# Fitting an antibody to a glutaredoxin domain

The surface this antibody Fv covers combines a lysine-bearing helix with neighboring loops that expose hydrophobic side chains and backbone. It belongs to a glutaredoxin domain-containing protein from Bacillota.

Target: MNKVEIYSSDTCGYCQEAKSFFRENNVEYIEHNISKDMEARKELMKKGYMSVPVIVINEEEIVGFNKEKIASALNL

Starting antibody: VH: QVQLVQSGAEVKKPGASVKVSCKASGYTFTDALMNWMRQAPGQGLEWMGWIDPEDGDTTYADKFQGRVTFTLDTSISTAYMELSRLRSDDTAVYYCARFELFNPEEQYWGQGTLVTVSS VL: DVVMTQSPLSLPVTLGQPASISCRSSQSLQPDPGNIELHWYLQKPGQSPQLLIYLVSNRASGVPDRFSGSGSGTDFTLKISRVEAEDVGVYYCMQDIRFPFTFGQGTKLEIK

Predicted complex (target, then binder):
């Protein structure tokens, strides 16, 4: 079972595409919406990530909706 | 209504230090990073770094590492920037700012503090 | 560091005429995929910088529709379709995709 997390914002189109991809492939995920969660926002910025989405699969951090890399990490 | 109010103008000699204050109101001080920028006369803006008011964690731009220190007094919702070993090219307006990198529309800047370094 | 280079640095414009400001980055600001974190600020005389355009092309709240932004990769443009007296000030592009955050040198817009 893959552990999947996404850092997203309300104004992020690629974040919506990423979430749709997870739903279409029956991938459970935890969303950290940085528009509503200020601690998640600060944590992401302090890690040096300045853009969303950031997707974490089994502790591998993937910046942006890189569909090929995400699908590979999920064995899809 | 979010406000950032900075301390008044300072005149310093080369080799001295300066400490600029930035008092925040209208939001929970620990919810957002506090940024510091400066602008030399007739020049562009430079990002100096930020501090997390919740835990005091800091990030300094490399140019200022070793000369700048960001501190806090959370009891009065105030951030401080101290710049040491001042040179004449440190003459600038210094700004504190809260801006949301992921929601860029939410930006709040202090009014600026002129620091003049002259012999 | 990502160097942001603006052109021109001084822009005298006749009232009512269009204006165009170029911003070039030393590295691509294009994530693969993701938002292009390129913003424009206006600093009116005696004021702090104000956000004008965010994420290349989105106008900040209260910004008139005569302002528009475009670009990709390393090349970005701010346009004012008809310059008004209130548009006087210094315009900055800014990137915040990587540390340190960097600004262009500024373009001073004046009415001639």
């Amino acid at each position: 079972m893959n552990k999947v997390e996404i850092y997203s914002s309300d104004t992020c189109g690629y974040c919506q595409e990423a979430k749709s991809f997870f739903r279409e492939n029956n991938v459970e995920y935890i969303e950290h919406n940085i528009s509503k969660d200020m601690e998640a926002r600060k944590e992401l910025m302090k890690k040096g990530y300045m853009s969303v989405p950031v997707i974490v699969i089994n502790e591998e951090e993937i910046v942006g909706f890189n569909k090929e890399k995400i699908a590979s990490a999920l064995n899809l | 209504q979010v406000q950032l109010v900075q301390s008044g103008a300072e005149v310093k000699k080369p080799g001295a230090s300066v400490k600029v204050s930035c008092k925040a109101s209208g939001y929970t001080f620990t919810d957002a990073l506090m940024n510091w920028m400066r602008q030399a006369p007739g020049q562009g803006l430079e990002w100096m770094g930020w501090i997390d008011p919740e835990d005091g964690d800091t990030t300094y731009a490399d140019k200022f590492q070793g000369r700048v220190t960001f501190t806090l007094d959370t009891s009065i919702s105030t951030a401080y920037m101290e710049l040491s070993r001042l040179r004449s090219d440190d003459t600038a307006v210094y700004y504190c700012a809260r801006f949301e990198l992921f929601n860029p529309e939410e930006q709040y800047w202090g009014q600026g503090t002129l620091v003049t370094v002259s012999s | 560091d990502v160097v942001m280079t603006q052109s021109p640095l001084s822009l005298p414009v006749t009232l009512g005429q269009p204006a165009s400001i170029s911003c070039r980055s030393s590295q691509s600001l294009q994530p693969d995929p993701g938002n292009i974190e390129l913003h424009w600020y206006l600093q009116k005389p005696g004021q702090s910088p104000q956000l004008l355009i965010y994420l290349v092309s989105n106008r900040a709240s209260g910004v008139p529709d005569r302002f528009s932004g475009s670009g990709s990769g390393t090349d970005f443009t701010l346009k004012i379709s008809r310059v008004e007296a209130e548009d006087v000030g210094v315009y900055y592009c800014m990137q915040d995709i990587r540390f340190p955050f960097t600004f262009g040198q500024g373009t001073k817009l004046e009415i001639k």

All structures and binding outcomes here are computed, and none has been checked by experiment. A script picks each round's mutations and applies them to the baseline, the best design so far. Numbering is sequential along each chain. Antibody residues are marked heavy or light, and unmarked residues are the target's.

## Round 1

Q: What does heavy Phe102Leu/light Pro33Tyr do? The phenylalanine touches Ile34, Arg41, Met45 and Met50 through Val52; the proline touches Tyr14, Gly64 and Phe65.

A: It is predicted to strengthen binding and becomes the baseline. The leucine covers a smaller patch of Ile34, Ser35 and Arg41, while the tyrosine adds Asn66. Either could drive the gain.

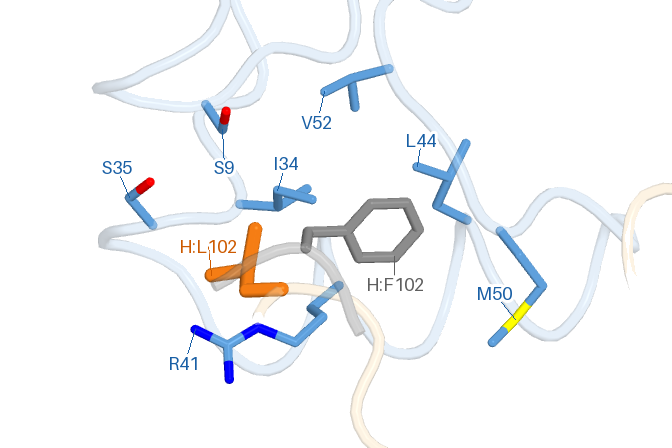
Heavy Phe102Leu, old side chain gray and new orange, with target residues including Ile34 and Arg41 in blue. In every panel, a dashed line is a polar contact in that particular model; some don't hold up in repeat predictions, and the text doesn't count them.

## Round 2

Q: What about light Tyr33Ile/Phe99Asn? The tyrosine meets Tyr14 and Gly64 through Asn66; the phenylalanine meets Gly48.

A: Predicted binding is essentially unchanged, so the baseline stays. The isoleucine gains a backbone hydrogen bond with Phe65 while the asparagine only grazes the target, effects that may cancel.

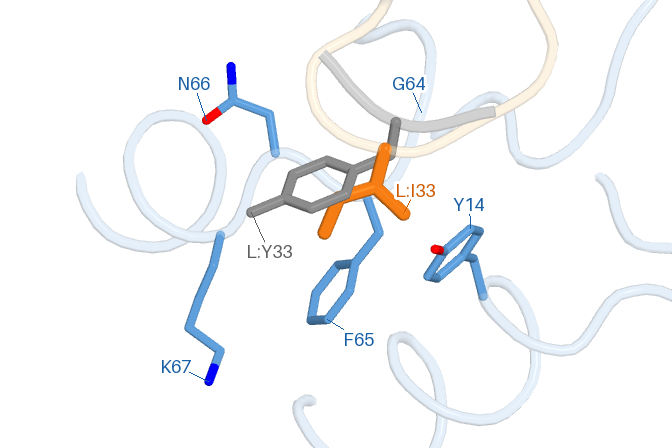
Light Tyr33Ile beside target Tyr14 and Phe65.

## Round 3

Q: How does heavy Asp52Asn/light Gly34Tyr fare? The aspartate forms salt bridges with Lys42 and Lys46, near Glu39; the glycine brushes Tyr14.

A: It is predicted to bind much more weakly, with no reliable placement. Neutral asparagine cannot form salt bridges, and tyrosine may crowd the loop.

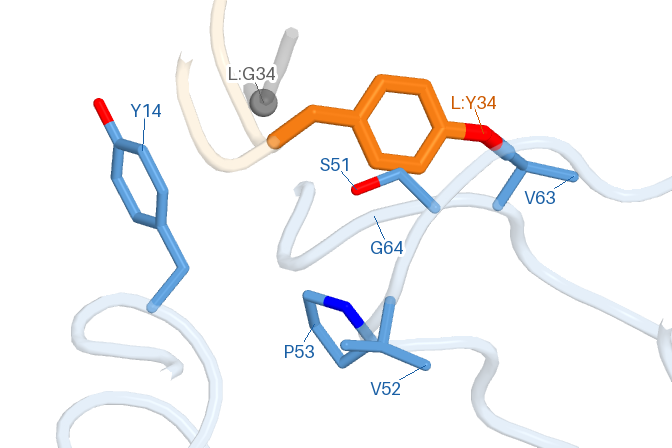
Light Gly34Tyr near target Tyr14 and Pro53.

## Round 4

Q: What comes of light Glu37Tyr/Phe101Leu? Both original residues rest against Met50.

A: The pair is expected to hurt, and the geometry becomes uncertain. Adding one ring and removing another may spoil the fit around the methionine.

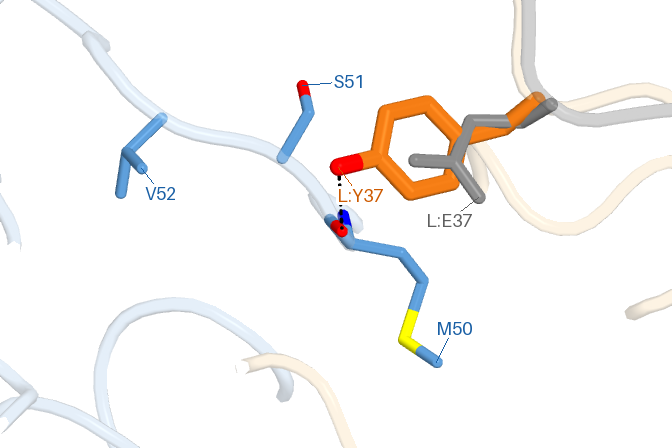
Light Glu37Tyr with target Met50, Ser51 and Val52.

## Round 5

Q: And heavy Leu101Glu/light Phe99Ser? The leucine sits among Ile34, Arg41, Met45 and Met50; the phenylalanine covers Gly48.

A: This is expected to be a far weaker binder, and its contacts cannot be trusted. Burying a charge in a mostly oily patch is probably costly, even beside Arg41, and losing the ring may contribute.

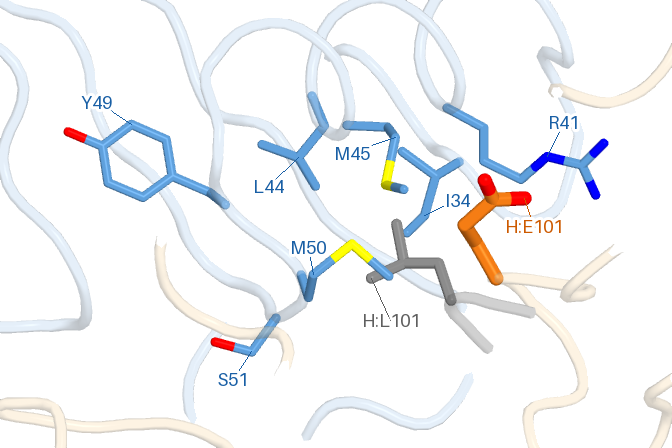
Heavy Leu101Glu among target Ile34, Met45 and Met50.

## Round 6

Q: What follows from heavy Trp50Ile/light Asp32Asn? The tryptophan contacts Met45 and Lys46; the aspartate hydrogen-bonds to Asn66.

A: The design is predicted to bind more tightly and becomes the baseline. The isoleucine makes no lasting contact, and the asparagine simply touches Asn66. However, heavy Leu101 reaches Leu44, and light Phe99 reaches Lys46 and Lys47. Removing the bulky tryptophan may let these residues settle closer.

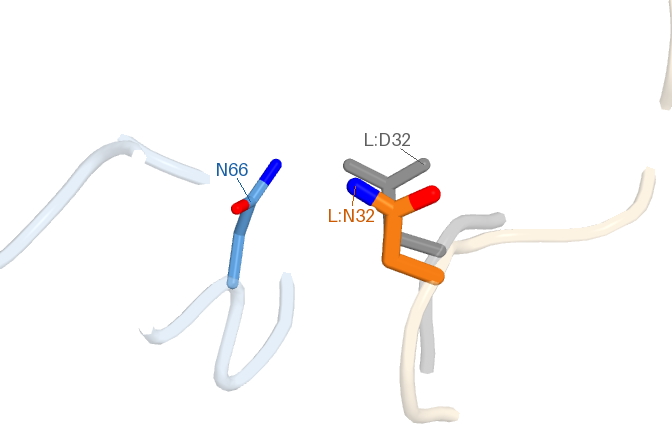
Light Asp32Asn beside target Asn66.

## Round 7

Q: What does heavy Asp57Gln/light Glu37Gln do? The aspartate pairs with Lys46; the glutamate lies against Met50.

A: It is predicted to weaken binding sharply, leaving the arrangement unresolved. Removing these negative charges plausibly reduces attraction to the basic helix.

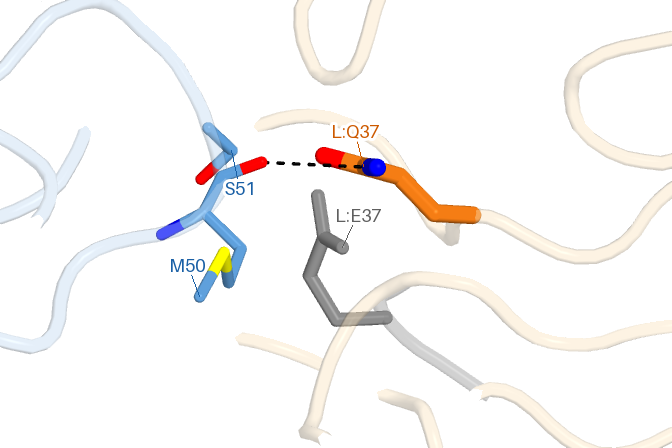
Light Glu37Gln with target Met50 and Ser51.

## Round 8

Q: How about heavy Leu102Asp/light Gly34Trp? The leucine touches Ile34 and Arg41; the glycine skims Tyr14.

A: Much weaker binding is predicted, without a dependable structure. Aspartate probably suits Ile34 poorly, and tryptophan, like tyrosine earlier, may be too large for the glycine's spot.

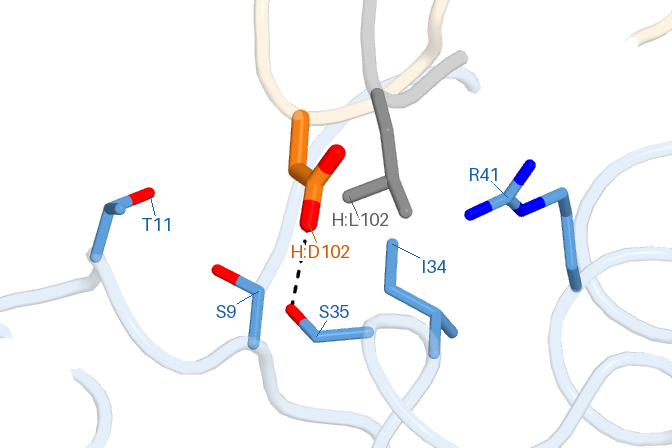
Heavy Leu102Asp near target Ile34 and Arg41.

## Round 9

Q: What happens with light Glu37Leu/Phe101Ser? Both positions contact Met50.

A: The mutations are expected to hurt badly, and the antibody's position is unclear. Small, polar serine likely leaves the methionine uncovered, while leucine removes a charge.

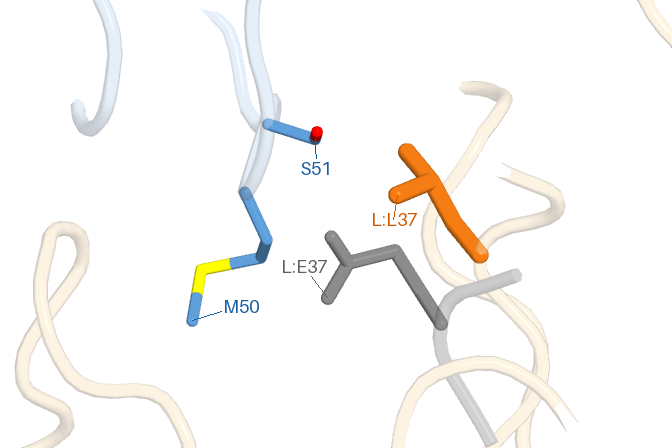
Light Glu37Leu beside target Met50 and Ser51.

## Round 10

Q: And heavy Phe29Ser/light Glu37Leu? The phenylalanine has no persistent target contact; the glutamate touches Met50.

A: This too is predicted to bind far more weakly, with no settled orientation. Suspicion falls on losing the glutamate, but the phenylalanine may support its own loop from within.

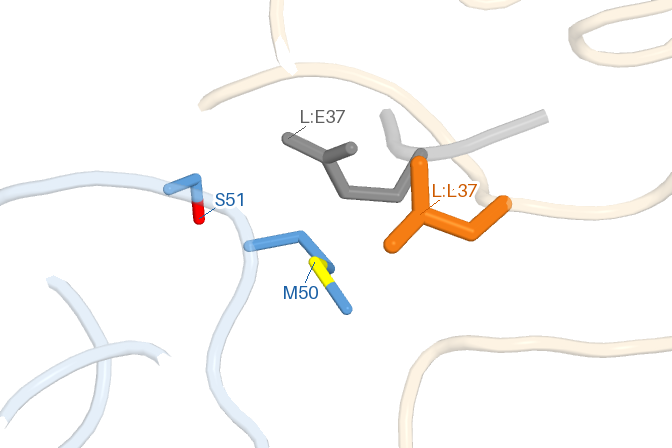
Light Glu37Leu with target Met50 and Ser51.

## Round 11

Q: What does light Pro31Ile/Asn32Asp do? The proline makes no steady contact; the asparagine touches Asn66.

A: It is expected to help, and both mutations enter the baseline. The isoleucine meets Val63, while the restored aspartate hydrogen-bonds to Asn66 and, backbone to backbone, Phe65. A hydrophobic contact alongside hydrogen bonds plausibly secures this edge.

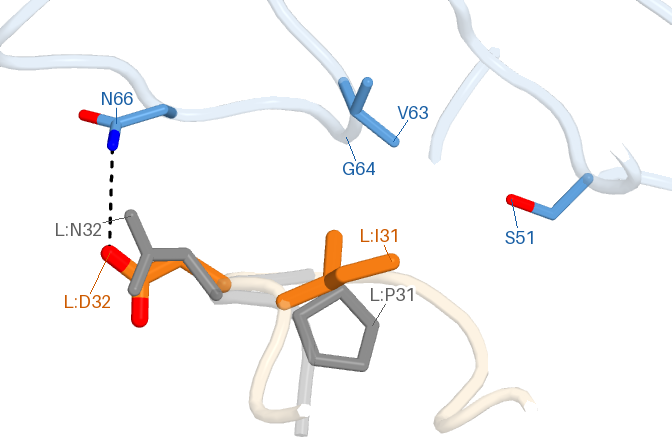
Light Pro31Ile/Asn32Asp near target Val63, Gly64 and Asn66.

## Round 12

Q: How does heavy Leu101Phe/light Phe101Asn fare? The leucine contacts Ile34, Leu44, Met45 and Met50; light Phe101 covers Gly48 and Met50.

A: Binding is predicted to weaken greatly. The new ring adds Arg41 and Ser51, but the asparagine loses touch with the target, and heavy Asp57 no longer leans on Lys46. Those losses may outweigh the additions.

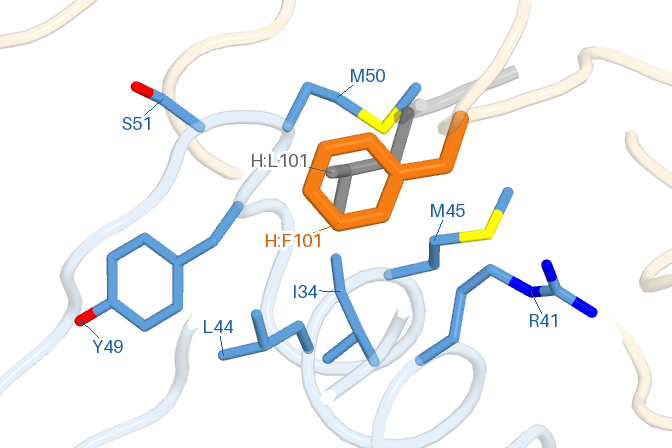
Heavy Leu101Phe among target Ile34, Arg41 and Met50.

## Round 13

Q: What about light Tyr33Pro/Arg98Lys? The tyrosine touches Tyr14 and Phe65, sharing a backbone hydrogen bond with the latter; the arginine grazes Gly48.

A: This is expected to be a stronger binder and becomes the baseline. The proline keeps only Tyr14, and the lysine still hardly reaches Gly48. Light Asp32 gains Tyr14 and Gly64 but loses its backbone-to-backbone bond with Phe65. Proline may favor a useful loop shape, though the contacts don't clearly explain the gain.

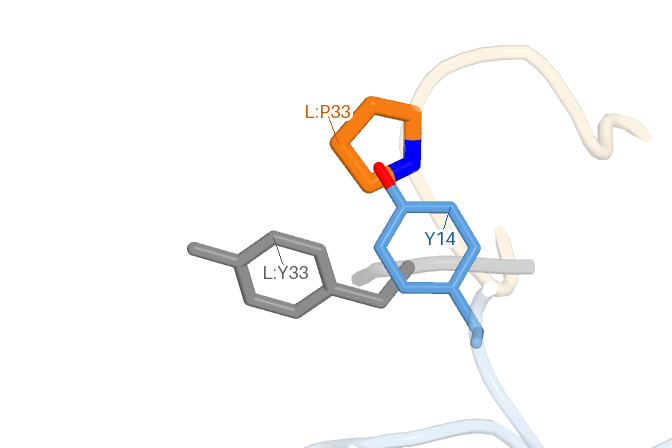
Light Tyr33Pro beside target Tyr14, with the old binder overlaid on the new pose.

## Round 14

Q: What comes of heavy Leu102Phe/light Asp96Ser? The leucine meets Ile34 and Arg41; the aspartate meets Met50.

A: It is predicted to bind much more weakly. The antibody sits differently, with the phenylalanine along Ser35 through Met38 and a backbone hydrogen bond linking the serine to Arg41. The starting design accommodates this phenylalanine, so the serine or the changed surroundings may be responsible.

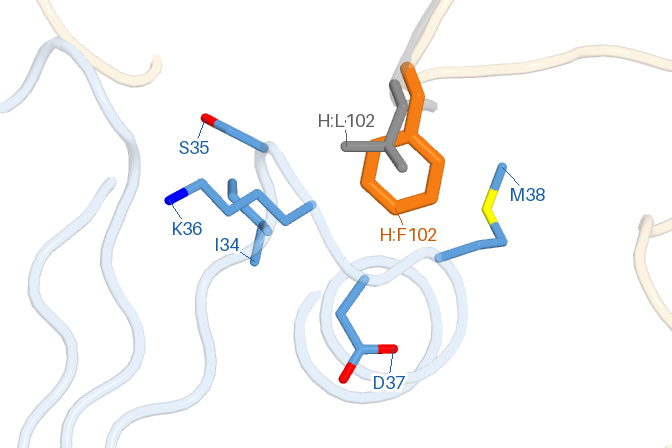
Heavy Leu102Phe near target Ile34 through Met38, with the old binder overlaid on the new pose.

## Round 15

Q: And heavy Asp57Gln/Leu102Met? The aspartate forms a salt bridge with Lys46; the leucine touches Ile34 and Arg41.

A: The pair is expected to hurt considerably. The salt bridge becomes a hydrogen bond, the methionine lies along Ser35 through Met38, and light Glu37 leaves Met50. Both lost charge pairing and displaced packing may matter.

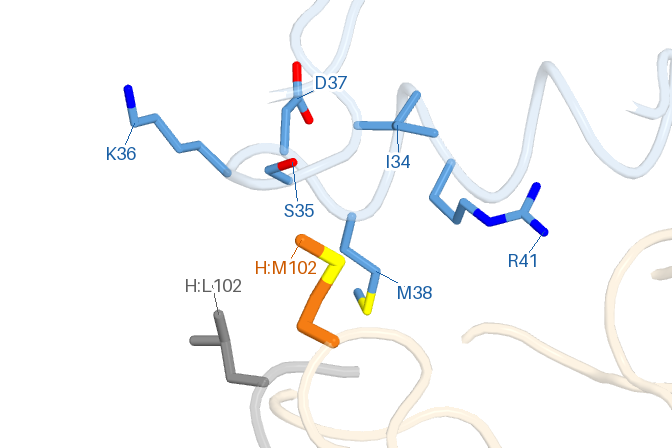
Heavy Leu102Met near target Ile34 through Met38, with the old binder overlaid on the new pose.

## Round 16

Q: What does heavy Asp52Leu/Leu101Gly do? The aspartate bridges Lys42 and Lys46; the leucine contacts Ile34, Arg41, Leu44, Met45 and Met50.

A: Far weaker binding is predicted, and no trustworthy complex emerges. The likely cause is losing salt bridges and a central hydrophobic side chain together.

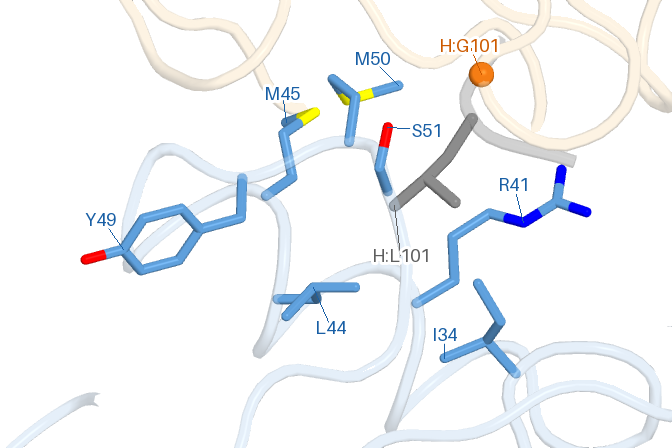
Heavy Leu101Gly among target Ile34, Met45 and Met50.

## The resulting design

The best design comes from round 13 and is predicted to bind much more tightly than the start. It carries heavy Trp50Ile/Phe102Leu and light Pro31Ile/Arg98Lys, with light positions 32 and 33 back at their original residues.

Final antibody: VH: QVQLVQSGAEVKKPGASVKVSCKASGYTFTDALMNWMRQAPGQGLEWMGIIDPEDGDTTYADKFQGRVTFTLDTSISTAYMELSRLRSDDTAVYYCARFELLNPEEQYWGQGTLVTVSS VL: DVVMTQSPLSLPVTLGQPASISCRSSQSLQIDPGNIELHWYLQKPGQSPQLLIYLVSNRASGVPDRFSGSGSGTDFTLKISRVEAEDVGVYYCMQDIKFPFTFGQGTKLEIK

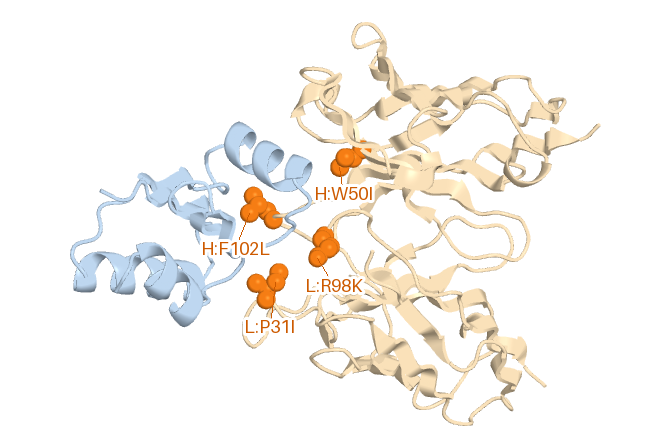
The final complex, target pale blue and antibody pale orange, with side chains that differ from the start as orange spheres.

## What this target wants

Because mutations come in pairs, preferences at single positions are inferences. The predictions favor acids facing the helix: heavy Asp52, Glu54, Asp55 and Asp57 form salt bridges with target Lys42, Lys46 or both.

They also favor moderately sized hydrophobic side chains, here leucines, at heavy 101 and 102, with the former reaching target Met45 and Met50. Light Phe101, Glu37 and Asp96 surround target Met50, and the glutamate also hydrogen-bonds to target Ser51. At the edge, light Ile31 offers a nonpolar partner for target Val63, and light Asp32 hydrogen-bonds to the backbone of target Phe65.

The predictions argue against neutralizing heavy Asp52 or Asp57, replacing light Glu37 or Phe101, putting acids at heavy 101 or 102, and swapping light Gly34 for a large ring.